# Side-chain preferences of a nanobody on a bacterial four-helix bundle protein

The nanobody covers a patch of a bacterial four-helix bundle protein where the N-terminal segment, the end of an internal helix and the C-terminal helix meet. Structures and binding changes alike are computational predictions, not observations.

Target sequence: MSVDKKVFDIRARTFLFSVRIIKLVDKLPRSISSRAIASQIVRSGTSVGANVEEAQNSSSKKEFIRGLTIALKESRETEYWLKLIAGVGLVPKGRLKSLLEENKELIRILTTIVKNAKKN

Starting nanobody: QVQLQESGGGLVQAGGSLRLSCAASGTSFDFLIMGWYRQAPGKEREFVAAITIEGSTRYADSVKGRFTISRDNAKNTVYLQMNSLKPEDTAVYYCAVLGLDLSRFKFHVYWGQGTQVTVSS

In silico complex, binder last:
């Protein structure tokens, strides 16, 4: 399922993002430092979609904003780990380009949702 | 709740132009992403173009350079300027929007009824 097919479906996009993060982690070296990074990025990267789903099921403005703020924080942390993986050279940088672009777009979307929800 | 008013389709000769419009309305909604998919007979629905509330755009490779998406946030209306049309652009074009319901704090994807675009050779 391509990202283009799901451009408007933020829940599906964040789920697919989690899948891509898990697949990336399976390609990392088995060194102690790579395993530590893998643990962090799996947690942060899969938490984005989990918090988007939780926010969609929220019963209040406060809960909605809290859940999406967490998703946004996790997506920014995930961006850091992706940049670190690229900077260390744990995988070829070309392999990360589309994942980094999707991460950045998710950050922008989540930022807008949180901002607009707070204004109301 | 969300209503999508589509217009601008029709019959045009190859090389011609059409402009699609889609106006989104709904009490207490933000329309975060607006755009189009299209579906030709016997084919799967495919992405055409999208534009975010901040103005970032995305295009399918098959339409890049020929189609331009834009939006008027005051009117919650998205426009697709289709130039250099080809017979393979013939399809039903569906307006699609990601709506944030600010009264219930939910988001959903909403679809228009579809507008026929026919490009004759």

Numbering is sequential along each chain, not by an antibody scheme. Substitutions are always in the nanobody, and each candidate is built on and compared with the baseline, the best design so far.

## 1. L98Y/L100Y

In CDR3, L98 grazes target F8, while L100 rests on target F64 and I113. The predicted affinity conferred by L98Y/L100Y trails that of the baseline. Y98 gains contacts with target D9 and I10, but Y100 loses I113, which may outweigh them.

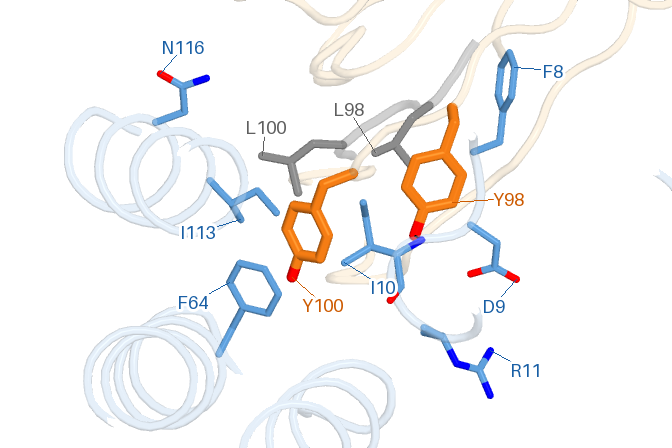
L98Y/L100Y near target F8, I10, F64 and I113, with old side chains gray, new ones orange and target residues blue. In every panel, a dashed line is a polar contact in that particular model; a bond that most other predictions lack is treated as absent in the text.

## 2. D30Y/G35A/L98E

D30 in CDR1 hydrogen-bonds to target N116, while G35 and L98 only skim target F8. Predicted binding under D30Y/G35A/L98E is severely impaired. No reliable binding mode emerges, so contacts cannot explain the loss.

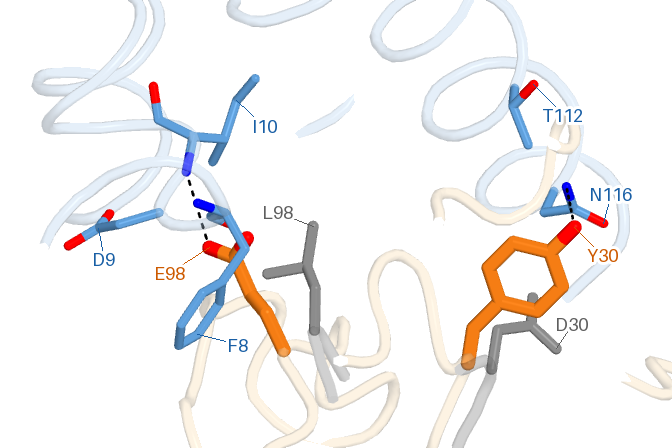
L98E and D30Y beside target F8, D9 and N116.

## 3. R58Y/H108T

R58 in CDR2 forms a salt bridge with target E105 and touches V7, near the like-charged R13. H108 brushes target Q56. Under R58Y/H108T, computed affinity moves sharply downward. Y58 hydrogen-bonds to E105, and T108 has no lasting contact. Losing the charge pair may contribute, as may weaker CDR3 packing against target I113 and A117.

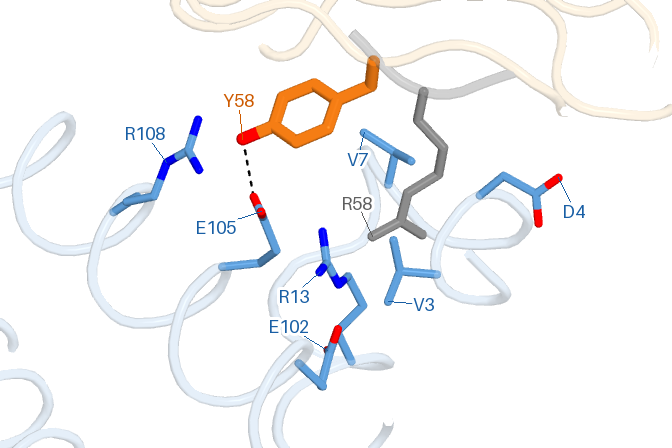
R58Y among target V7, R13 and E105.

## 4. I53L/R58L/F107L

I53 lies lightly against target T112 and N116, and R58 pairs with target E105. F107 in CDR3 nestles among target I10, R11, V52, Q56 and F64. The expected affinity conferred by I53L/R58L/F107L falls short of the baseline's. L53 meets N116, and L58 touches E105 without a salt bridge. L107 reaches target I113 but gives up I10, R11 and V52, suggesting that leucine underfills the ring's site.

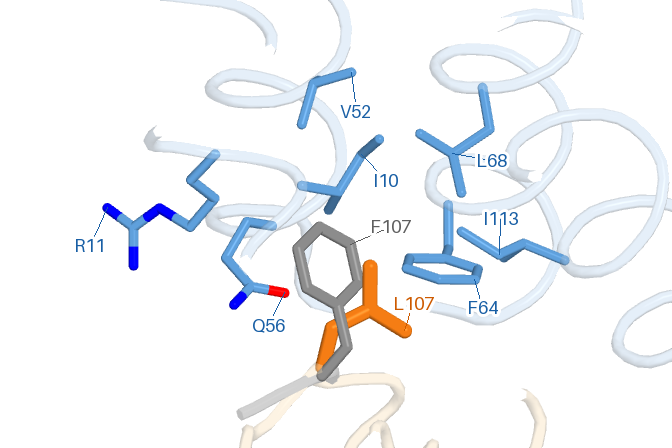
F107L amid target I10, R11, V52 and F64.

## 5. E54G/K106R

E54 in CDR2 hydrogen-bonds to target T112, and K106 in CDR3 to the target backbone at Q56 and S58. Modelled binding under E54G/K106R is essentially preserved, and the baseline stays. G54 loses its contact, while R106 keeps both backbone bonds and adds target N57. Either the glutamate contributes little or the two changes offset each other.

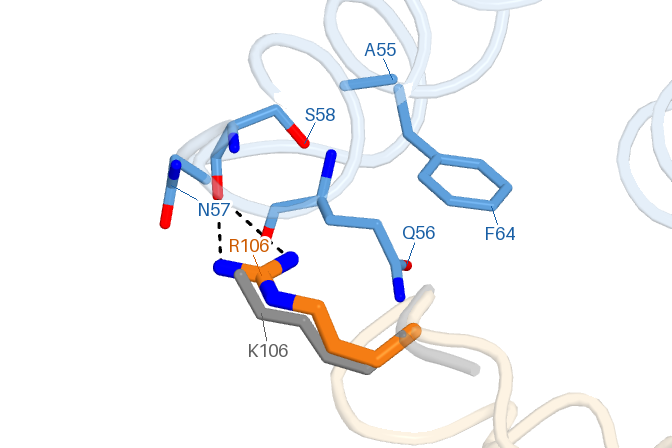
K106R alongside target Q56, N57 and S58.

## 6. L102D

L102 in CDR3 leans on target N120. Under L102D, predicted affinity moves downward. D102 finds no stable partner, and the nanobody shifts, losing hydrogen bonds to target K5, T112 and N116. A short, charged side chain apparently cannot supply leucine's packing here.

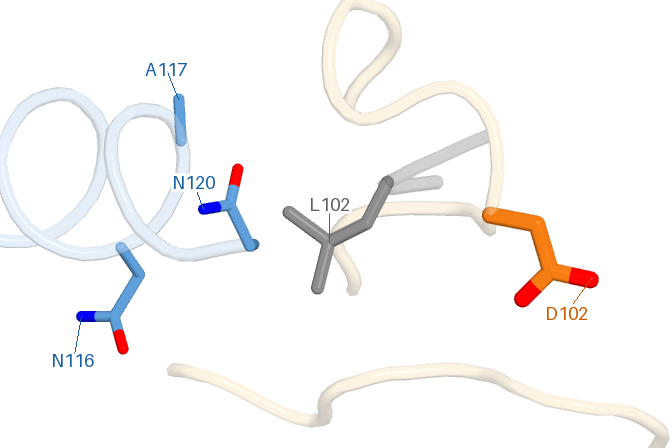
L102D near target N116, A117 and N120.

## 7. L98Q/L100F/L102Q

These three CDR3 leucines respectively graze target F8, cover F64 and I113, and meet N120. The computed affinity conferred by L98Q/L100F/L102Q lies far below the baseline's. The complex cannot be modelled with confidence, which leaves the cause unresolved.

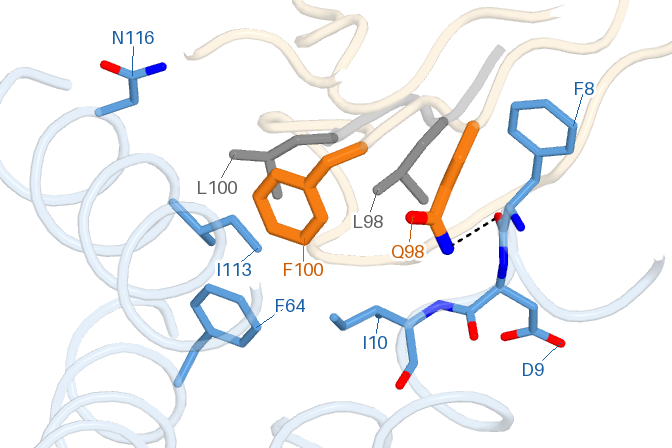
L98Q and L100F near target F8, F64 and I113.

## 8. S56V/L98D/F105Y

S56 in CDR2 and L98 make glancing contact with target R108 and F8, respectively. F105 in CDR3 sits against target K61, F64 and A117. Predicted binding under S56V/L98D/F105Y is improved, and this candidate becomes the baseline.

V56 rests on target E105. D98 hydrogen-bonds to the backbone of target I10, despite the nearby negative charge of D9. Y105 keeps K61 and F64, adds target S58 and S60, and hydrogen-bonds to the backbone at N57 and K61. Polar groups meeting exposed backbone plausibly help, although no substitution can be credited alone.

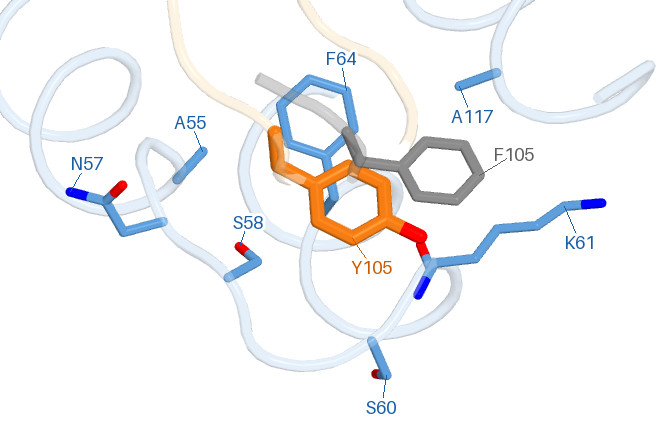
F105Y against target N57, S58, S60, K61 and F64.

## 9. I33F/L100F/R104N

I33 in CDR1 contacts target V7 and F8, L100 covers target F64 and I113, and R104 brushes target N57 and S58. Under I33F/L100F/R104N, modelled affinity drops steeply. F33 exchanges V7 for target I109, F100 adds target A117, and N104 loses contact. These contacts do not readily explain so large a loss, though the added rings may crowd the interface.

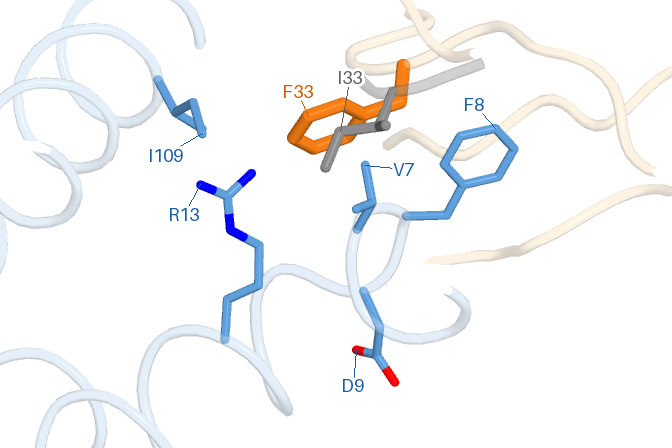
I33F beside target V7, F8 and I109.

## 10. Y105D

Y105 lies against target S58, S60, K61 and F64, with hydrogen bonds to the target backbone. The predicted affinity conferred by Y105D trails the baseline's by a wide margin. No dependable pose remains. Since this substitution stands alone, it suggests that the ring is an anchor that a small carboxylate cannot replace, even near a lysine.

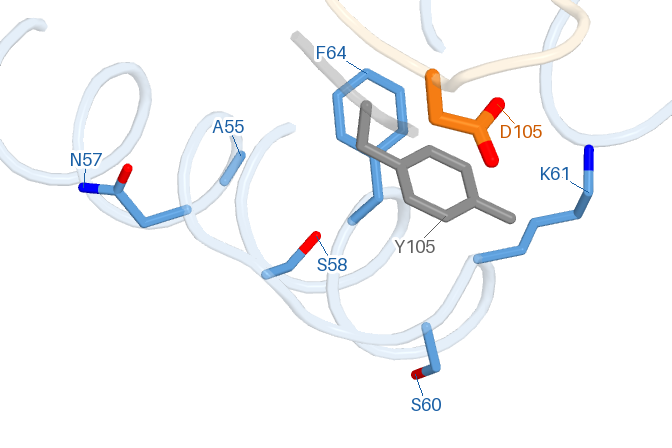
Y105D near target S60, K61 and F64.

## 11. T52D/D98N/F107V

T52 in CDR2 skims target R13, E105 and I109, and D98 bonds to the backbone of target I10. F107 touches target I10, R11, V52, F64 and I113. Computed binding under T52D/D98N/F107V is greatly impaired. D52 gains a salt bridge with target R108, and N98 bonds to the F8 backbone instead. V107 packs only against I10, so an underfilled hydrophobic site is again a likely contributor.

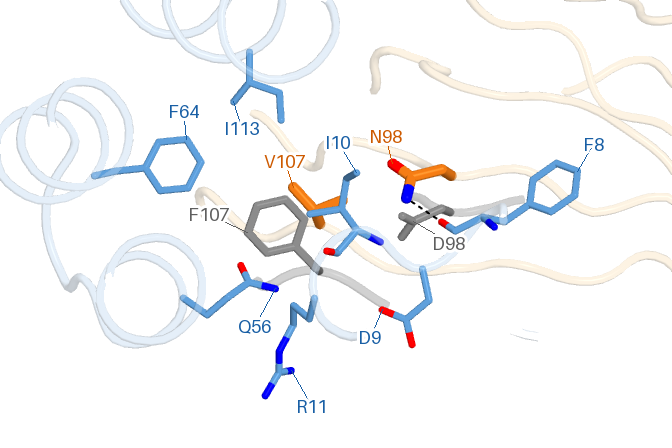
F107V and D98N near target F8, I10, F64 and I113.

## 12. E54H

E54 rests against target R108 and hydrogen-bonds to T112. Under E54H, predicted affinity moves upward, and the substitution joins the baseline. H54 keeps both contacts, adding a hydrogen bond to the R108 backbone and packing against target I109. Imidazole probably suits this helix face because it offers both a flat surface and polar nitrogens.

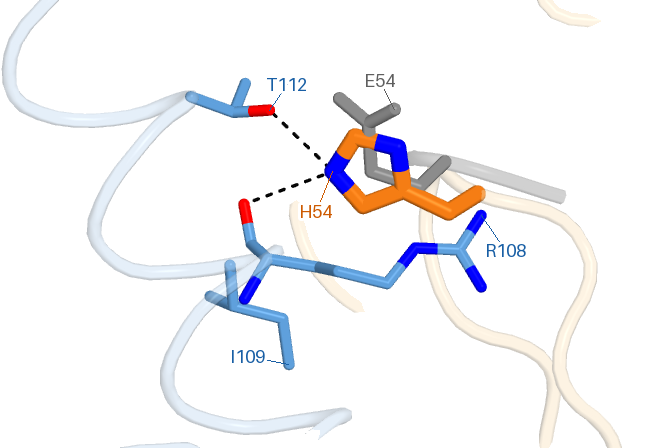
E54H against target R108, I109 and T112.

## 13. D30T/S103N

D30 touches and hydrogen-bonds to target N116, whereas S103 in CDR3 has no consistent partner. The modelled affinity conferred by D30T/S103N exceeds that of the baseline, and both substitutions are carried forward. T30 keeps the bond to N116, and N103 adds one to target N120. Neutral polar groups seem to suit these amides, though the two contributions cannot be separated.

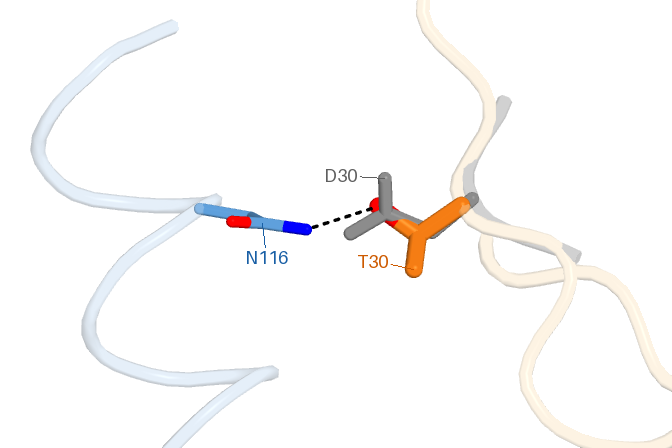
D30T beside target N116.

## 14. R58K/V97Y/Y105F

R58 now merely lies near the like-charged target R13, and V97 grazes target F8. Y105 packs against target S60, K61 and F64 and bonds to the K61 backbone. Expected binding under R58K/V97Y/Y105F is impaired. Neither K58 nor Y97 holds a contact, and the bond from N103 to target N120 disappears. F105 keeps its packing but not the backbone bond, consistent with a role for the hydroxyl without establishing one.

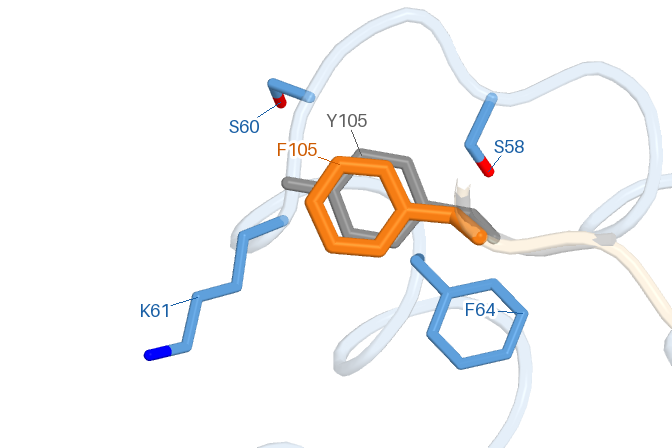
Y105F against target S60, K61 and F64.

## 15. T52N/A96W

T52 now hydrogen-bonds to target E105 and packs against it and I109, while A96 touches target F8. Under T52N/A96W, computed affinity moves far downward. N52 keeps only the hydrogen bond, and both W96 and framework Y37 lose F8. Tryptophan may be too large for the space around that ring.

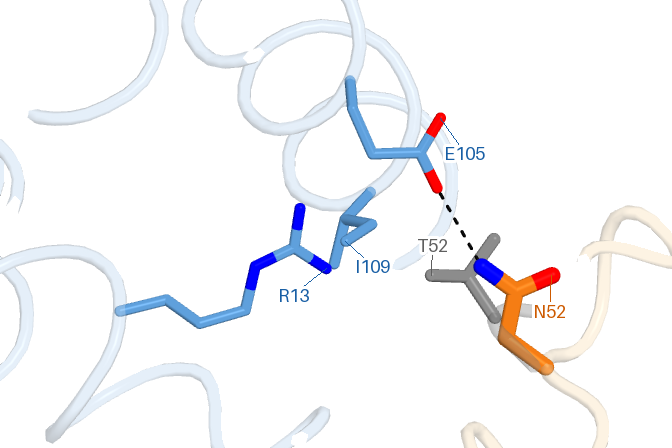
T52N near target R13, E105 and I109.

## What the target wants from a binder

The best design is candidate 13, which carries D30T/E54H/S56V/L98D/S103N/F105Y and is predicted to bind far better than the starting nanobody, with a confidently modelled interface.

Final nanobody: QVQLQESGGGLVQAGGSLRLSCAASGTSFTFLIMGWYRQAPGKEREFVAAITIHGVTRYADSVKGRFTISRDNAKNTVYLQMNSLKPEDTAVYYCAVDGLDLNRYKFHVYWGQGTQVTVSS

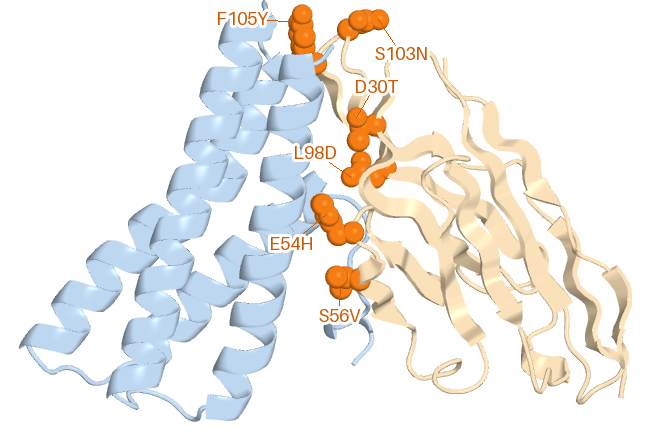
The final complex, with the target pale blue, the nanobody pale orange and side chains differing from the start as orange spheres.

The predictions favor an interface carried by aromatic and aliphatic CDR3 side chains: phenylalanine at 107 among target I10, V52, F64 and I113, tyrosine at 105 against target K61 and F64, leucine at 100 over F64 and I113, and leucine at 102 by target N120. Nanobody I33, Y37, A96 and V109 surround target F8.

Around this core, they favor compact hydrogen-bonding groups: histidine at 54 and threonine at 52 along the target's C-terminal helix, threonine at 30 and asparagine at 103 for target N116 and N120, and aspartate at 98 for the I10 backbone. Of these preferences, only histidine at 54 is supported by a single substitution.

The predictions most directly disfavor aspartate at 102 or 105. Smaller side chains at 107, rings at 33, 96 or 100, and replacements for R58 also accompany predicted losses, although always alongside other substitutions.